Changing a minibinder against a BNR/Asp-box repeat protein

Our target is a BNR/Asp-box repeat protein from Bacteroidota: MSKMIHYGSEMLRINEEKGTIEYSTNGGRIWSSRYTGSSAGEFLDLCPYGDELLAVTTKGIYYSTNGGRTWSSRYTGSSTGEIESLKDNGSELLATTSKGLYYSKNAGRTWSKRS

Our starting minibinder is: SYEQMRQRKIAELRALLQQLQQKEAALAQELARLLQQGDSPQNEKREVEIYIRSFKLRKEQRKVYRAIGALKAQ

Co-folded model of the target and the binder:
Amino acid sequence: MSKMIHYGSEMLRINEEKGTIEYSTNGGRIWSSRYTGSSAGEFLDLCPYGDELLAVTTKGIYYSTNGGRTWSSRYTGSSTGEIESLKDNGSELLATTSKGLYYSKNAGRTWSKRS
Amino acid sequence: SYEQMRQRKIAELRALLQQLQQKEAALAQELARLLQQGDSPQNEKREVEIYIRSFKLRKEQRKVYRAIGALKAQ
Repeated sequence: MSKMIHYGSEMLRINEEKGTIEYSTNGGRIWSSRYTGSSAGEFLDLCPYGDELLAVTTKGIYYSTNGGRTWSSRYTGSSTGEIESLKDNGSELLATTSKGLYYSKNAGRTWSKRS
Repeated sequence: SYEQMRQRKIAELRALLQQLQQKEAALAQELARLLQQGDSPQNEKREVEIYIRSFKLRKEQRKVYRAIGALKAQ
């Protein structure tokens, strides 16, 4: 249930009780804090995408270029509704939202409704 | 005791969380099956319904996770 991903030589996960990011360097045996800031809101999902790490938060979509250590906003618009998850399907980025399924062809900068 | 009441409440919330997770997993399995069947108007309608229900279930799970977190921080 908790979203956990492999990222480089690490594993990353969301601490669902705090909405923060944790990392492990030993296969998930020990987890340490990676990011506890609140300026991006609470973290809901993580999605590697190219050489960036994307996140869904309560404020929108954020990205990191340093393994989740710092985060910048990518999309905070409301046209999608509330976003819950992201998935890279190989050709585009898919988002599940309160208004249905959306896709992006530009790393989450703009979104179109699927079907 | 206060600690016993707190731990009992946490256990109740974890049981609720498990129930919500089971419902979401069932919807995810149905969605995977529908996507394998290809396009049809009936499947598309059910798929949208599943996305909406799954979104609501994940919001409820988030509330439960936060309640557990708050109790543990006391």

Every structure and outcome here is computed, with each effect judged at a predicted interface rather than measured.

We begin with p.Phe55Val, which is predicted to boost binding. In the binder's second helix, Phe55 lies against the target's Glu82, Glu84, Thr97 and Ser98. Valine gives up Glu82, keeps the others and adds Thr96, while the binder's Ile52 comes to rest on the target's Lys99. A compact side chain may let this stretch of helix settle more snugly than the aromatic ring allows. This candidate becomes the current lead, and we carry Val55 forward.

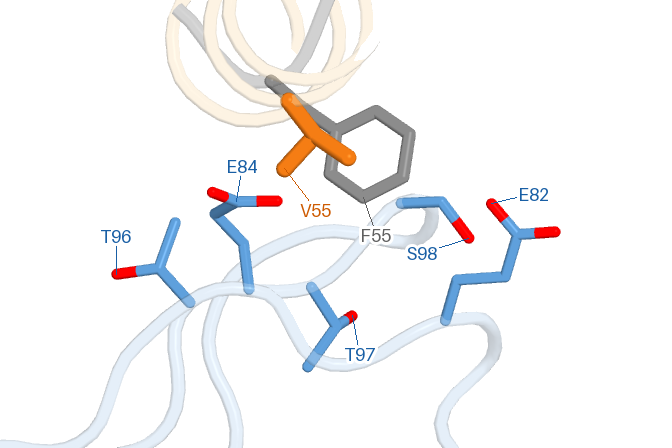
The p.Phe55Val change, with the old side chain in gray, the new one in orange, and target residues Glu82, Glu84, Thr96, Thr97 and Ser98 in blue. Dashes in these pictures mark polar contacts in a single prediction; the text follows the consensus of the predictions, so the two can differ.

Next comes p.Tyr65Arg, and it is predicted to diminish binding greatly. Farther along the same helix, Tyr65 rests against the target's Glu16 and Glu17. Arginine makes a salt bridge with Glu16 but loses Glu17. A positive charge looks attractive beside glutamates, yet the broad tyrosine ring apparently offers more by covering them. We keep the tyrosine.

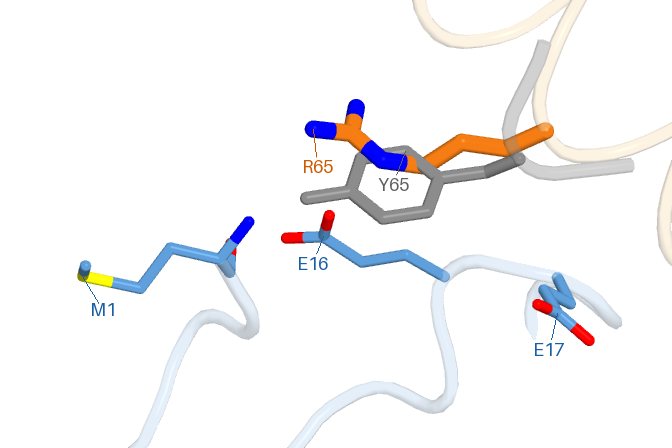
The p.Tyr65Arg change beside target residues Met1, Glu16 and Glu17.

For p.Ile52Leu + p.Arg62Thr, predicted binding is sharply diminished. In the current lead, Ile52 touches the target's Lys99, while Arg62 lies against the target's Leu44 and forms a salt bridge with its Glu84. The candidate cannot be placed reliably, so we have no new contacts to read. Losing arginine's reach and charge is a plausible cause, but we cannot separate that from the leucine's effect. Neither change is kept.

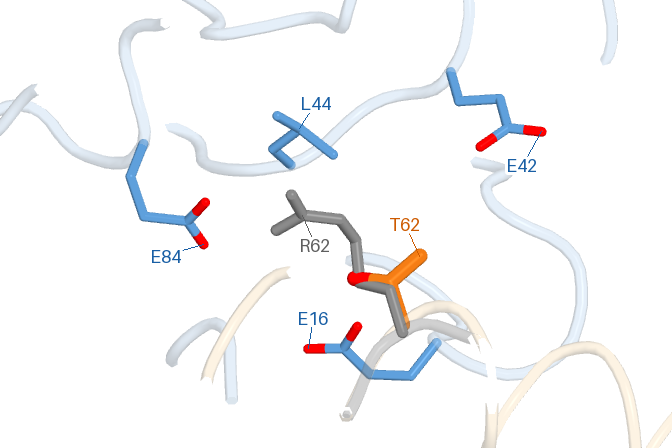
The p.Arg62Thr change laid onto the earlier design's pose, near target residues Leu44 and Glu84.

The change p.Arg58Met is predicted to diminish binding. The binder's Arg58 leans on the target's Met1 and Glu84, and methionine retains only Glu84. It is long and flexible, so it can mimic arginine's stalk, but it lacks the charged tip, which probably matters in such acidic surroundings. Arg58 stays.

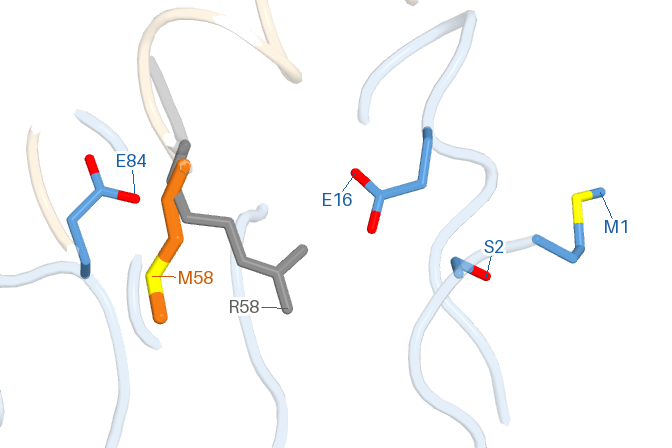
The p.Arg58Met change with target residues Met1, Ser2, Glu16 and Glu84.

Now take p.Ile52Leu + p.Arg66Val, a pair predicted to diminish binding by a wide margin. Leucine again reshapes the side chain facing the target's Lys99. Valine replaces an arginine that hydrogen bonds to the backbone of the target's Glu16 and pairs with its Glu42. A valine side chain can do neither job, although with no trustworthy arrangement of the complex and two changes at once, the blame remains uncertain. We set both aside.

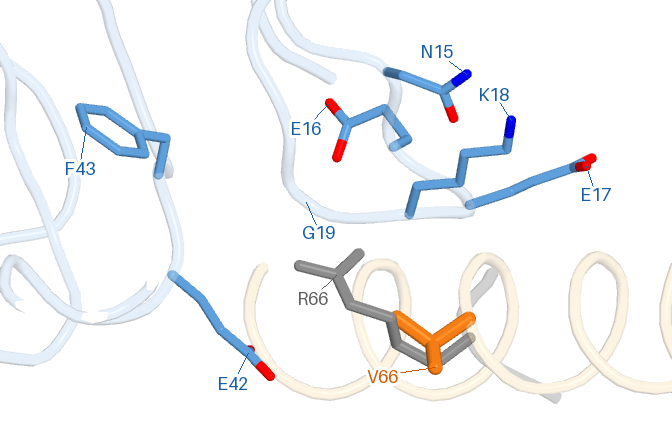
The p.Arg66Val change superimposed on the earlier design's pose, near target residues Glu16, Glu17 and Glu42.

With p.Val55Glu, modelled binding is greatly diminished. The binder's Val55 nestles among the target's Glu84, Thr96, Thr97 and Ser98, and the glutamate version finds no dependable placement. Glutamate would bring a negative charge close to Glu84, in a spot where it may also have to shed water. Either cost could explain the result, and valine remains.

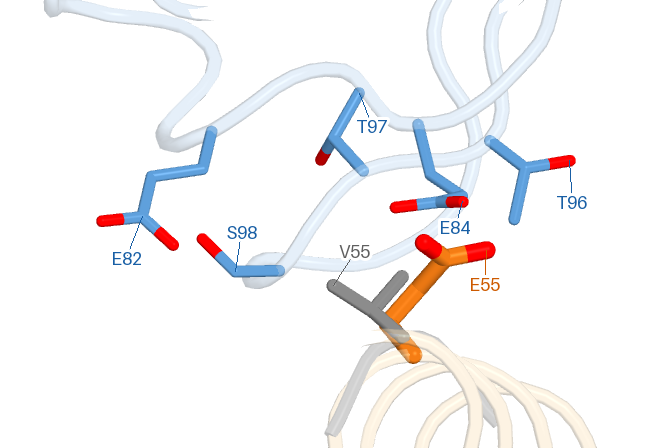
The p.Val55Glu change laid onto the earlier design's pose, among target residues Glu82, Glu84, Thr96, Thr97 and Ser98.

Our next candidate, p.Arg58Tyr, is predicted to diminish binding severely. Where the binder's arginine meets the target's Met1 and Glu84, we now have a rigid, neutral ring, and the binding geometry becomes uncertain. Methionine also removes the charge and does less harm, which suggests that shape and flexibility count here too. The current lead stands.

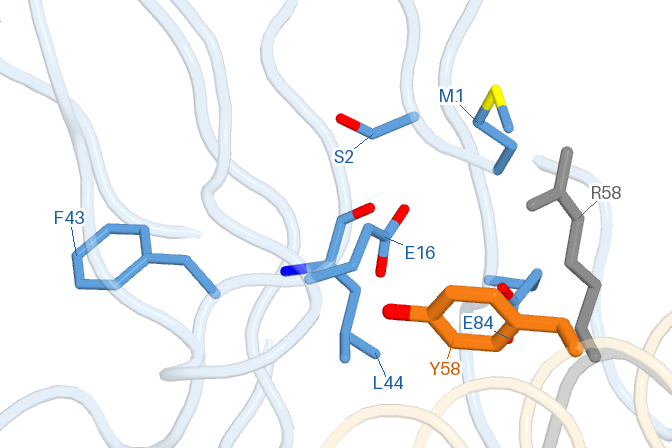
The p.Arg58Tyr change overlaid on the earlier design's pose, with target residues Met1, Glu16 and Glu84.

Then p.Glu44Asp leaves predicted binding about the same. The binder's Glu44, early in the second helix, only grazes the target's Ser115, and the shorter aspartate makes no lasting contact. The charge is preserved and there is little interaction to lose, which probably explains the indifference. We stay with glutamate.

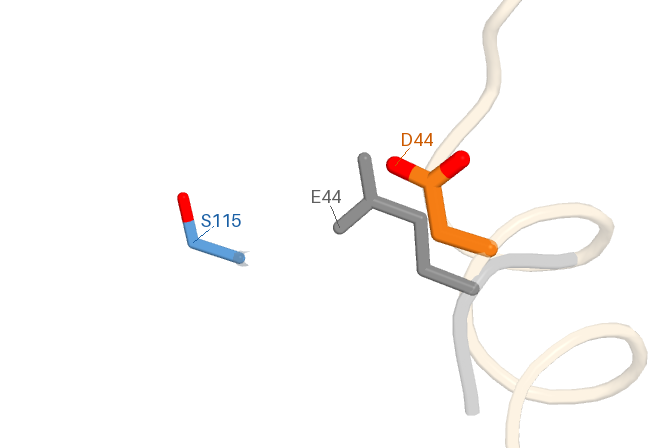
The p.Glu44Asp change near target residue Ser115.

Consider p.Arg62Pro, which is predicted to diminish binding drastically. It removes the side chain that reaches the target's Leu44 and Glu84, and no convincing complex emerges. Proline also lacks the backbone amide hydrogen that a helix needs for its regular hydrogen bonds, so it may distort the very helix that carries the interface. We leave it behind.

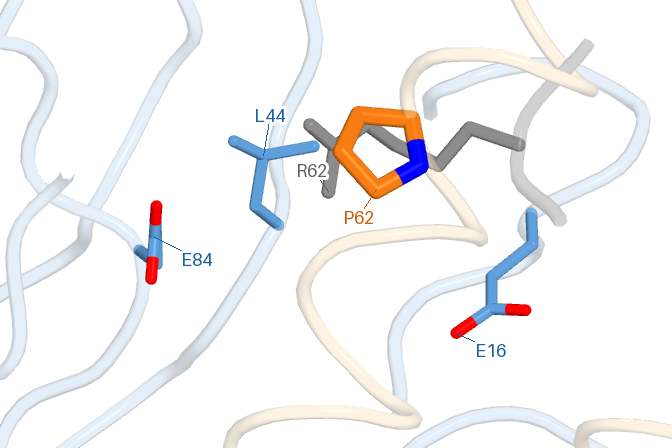
The p.Arg62Pro change with target residues Glu16, Leu44 and Glu84.

Together, p.Ile52Leu + p.Lys59Glu are predicted to diminish binding strongly. The binder's Leu52 keeps isoleucine's contact with the target's Lys99 and also touches its Ser98. At binder position 59, however, a salt bridge to the target's Glu82 gives way to a negative charge near both Glu82 and Glu84. Repulsion is the likelier explanation, though without testing leucine alone we cannot clear it. Both changes are dropped.

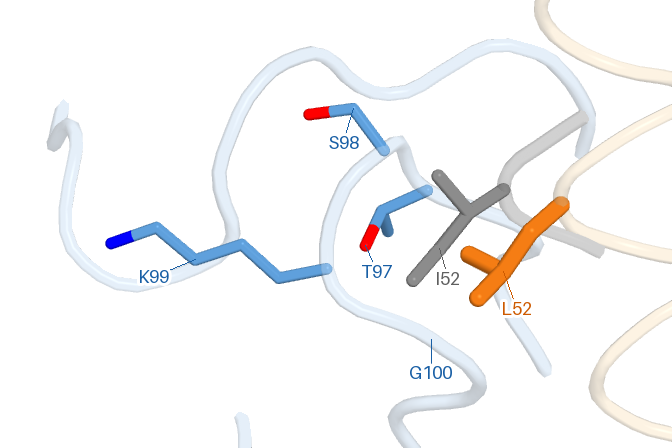
The p.Ile52Leu change beside target residues Thr97, Ser98, Lys99 and Gly100.

In p.Gln61Lys + p.Arg66Met, computed binding is heavily diminished. The binder's Gln61 merely brushes the target's Met1, whereas Arg66 engages the target's Glu42 and the backbone of its Glu16. Methionine cannot reproduce those polar interactions, so suspicion falls there. Still, the candidate's position on the target is unresolved, and the new lysine could contribute. We adopt neither.

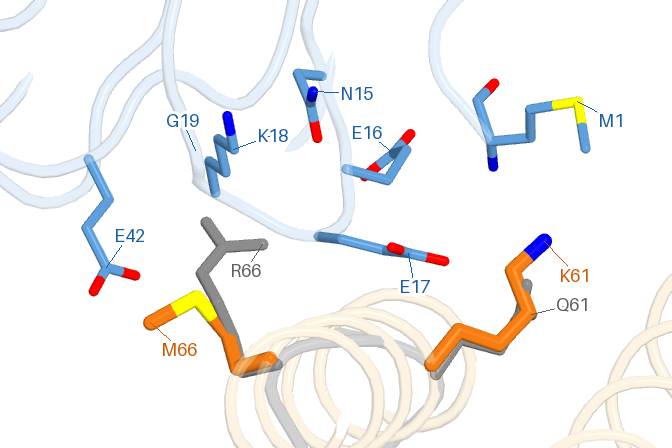
The p.Gln61Lys + p.Arg66Met changes laid onto the earlier design's pose, with target residues Met1, Glu16 and Glu42.

On its own, p.Arg66Asn is predicted to diminish binding greatly. Here the loss does belong to binder position 66, although we get no reliable view of the new contacts. Asparagine can donate hydrogen bonds, but it is short and neutral, and cannot replace the salt bridge to the target's Glu42. Polarity alone seems insufficient, so arginine stays.

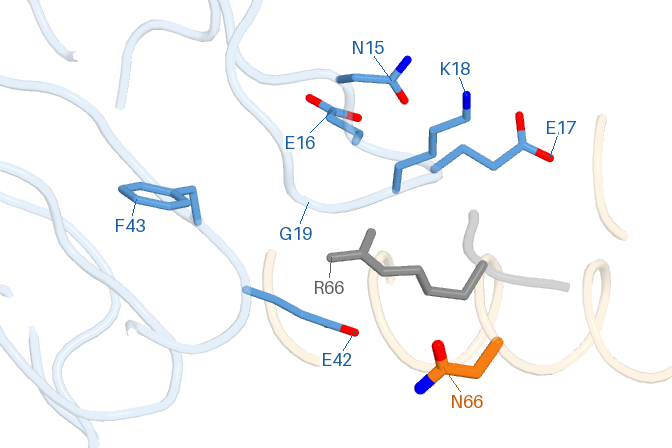
The p.Arg66Asn change near target residues Glu16, Glu17 and Glu42.

Turning to p.Arg62Met, we find predicted binding steeply diminished. In principle, methionine could supply the nonpolar contact that the binder's Arg62 makes with the target's Leu44, but it cannot pair with Glu84, and the complex has no well-defined arrangement. Taken with threonine and proline, this suggests that the salt bridge is central to this position. We retain Arg62.

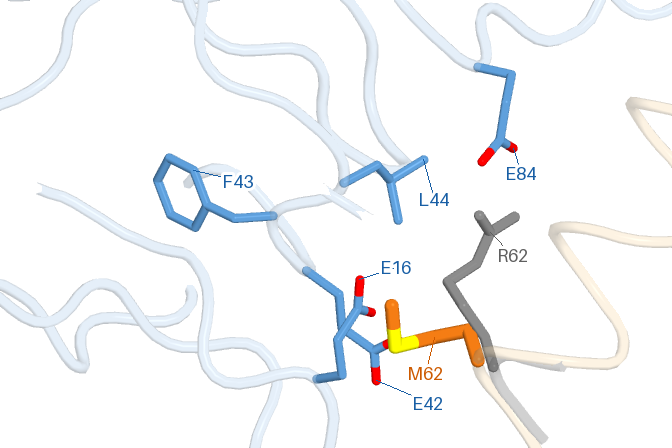
The p.Arg62Met change superimposed on the earlier design's pose, near target residues Glu42, Leu44 and Glu84.

The candidate p.Gly69Arg is predicted to diminish binding. Near the end of the second helix, Gly69 hardly reaches the target's Glu17. Arginine lies against the target's Glu17 and Lys18, bridges to its Glu42 and hydrogen bonds to its Glu16 backbone. The binder's Arg14 also gains a salt bridge with that same Glu17. But the binder's Arg66 loses its own bond to the Glu16 backbone, and Val55 loses the target's Thr96. The newcomer may be competing with Arg66 and shifting the helix, so that its gains come at the expense of existing contacts. Glycine remains.

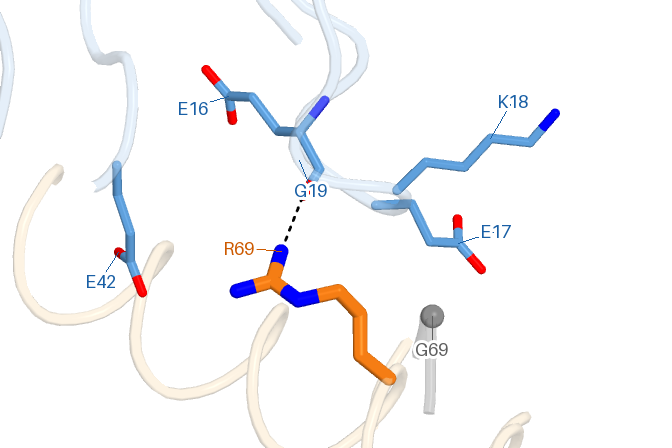
The p.Gly69Arg change with target residues Glu16, Glu17, Lys18 and Glu42.

With p.Arg66Lys, binding is predicted to be essentially unchanged. Lysine keeps the salt bridge to the target's Glu42 and gives up the hydrogen bond to its Glu16 backbone. Compare that with the candidates carrying valine, methionine or asparagine here: a long, positive side chain appears to be what matters, and the backbone bond looks dispensable. With nothing gained, the current lead keeps arginine.

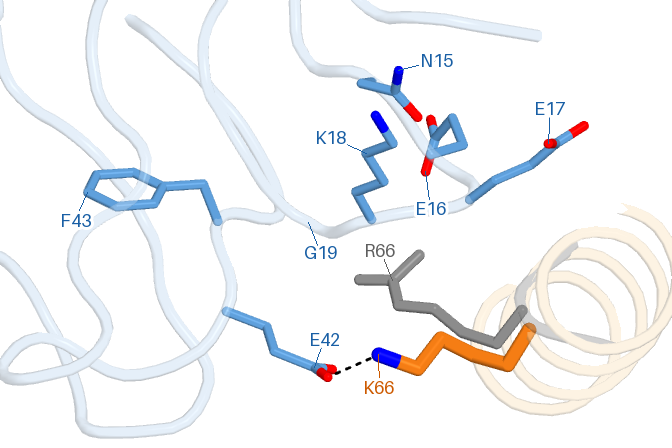
The p.Arg66Lys change beside target residues Glu16, Glu17 and Glu42.

Now we have p.Glu44Lys + p.Val48Gln, a pair predicted to boost binding. The binder's Lys44 only skims the target's Ser115, much as glutamate does. Val48 has no persistent partner, but Gln48 hydrogen bonds to the backbone of the target's Leu101 and Arg114. Farther along, the binder's Arg66 gains contact with the target's Glu17. Glutamine's longer reach and amide tip plausibly anchor the early part of the helix, though neither change is tested alone and the charge reversal may also help. We carry both forward.

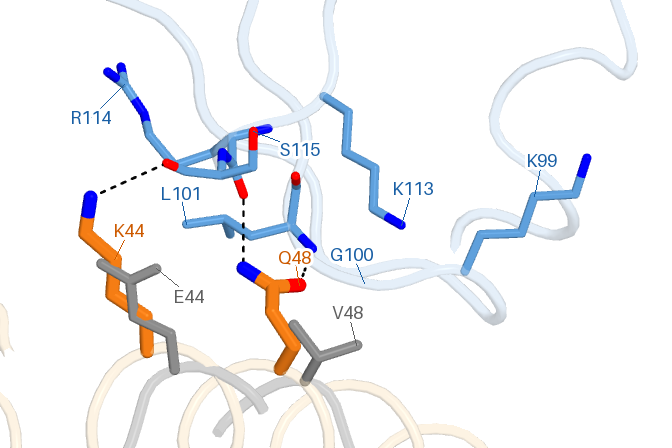
The p.Glu44Lys + p.Val48Gln changes near target residues Leu101, Arg114 and Ser115.

That makes p.Glu44Lys + p.Val48Gln + p.Phe55Val our best design overall. Its interface is modelled with confidence, and the changes together are predicted to boost binding greatly over the start.

Its sequence is: SYEQMRQRKIAELRALLQQLQQKEAALAQELARLLQQGDSPQNKKREQEIYIRSVKLRKEQRKVYRAIGALKAQ

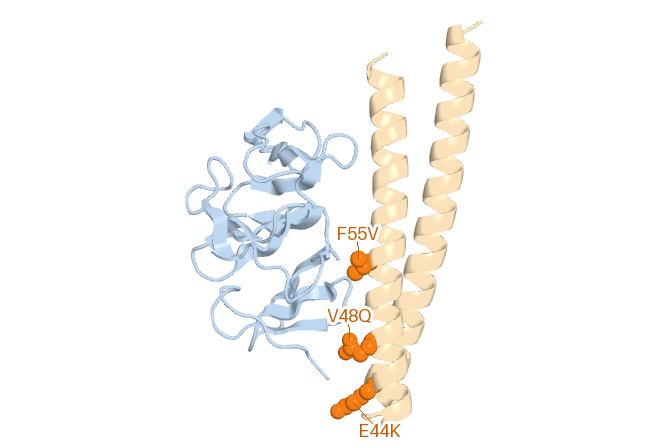
The whole final complex, with the target in pale blue, the binder in pale orange, and the side chains of p.Glu44Lys + p.Val48Gln + p.Phe55Val as orange spheres.

So what does this target want from a binder? The predictions favor a helix that presents long, positive side chains to the target's glutamates. In the final design, the binder's Arg58 pairs with Glu16 and Glu84, Lys59 with Glu82, Arg62 with Glu84, Arg66 with Glu42, and Lys72 with Glu17. Single changes support arginine at binder positions 58 and 62, and either arginine or lysine at 66.

Around those charges, the predictions favor close packing: a compact valine at binder position 55 against the target's Thr96 to Ser98, and a tyrosine at 65 over its Glu16 and Glu17. The binder's Tyr51, Ile52 and Ile68 add further contact, and its Gln48 offers an amide to the target's backbone, though their separate contributions, like those of Lys59 and Lys72, are not isolated.

They argue against acidic side chains facing the target's Glu82 and Glu84, against neutral replacements for the bridging arginines, and against proline within the binding helix. Nor do they reward positive charge everywhere: arginine at binder position 65 or 69 makes a new salt bridge, yet displaces existing contacts and is predicted to diminish binding.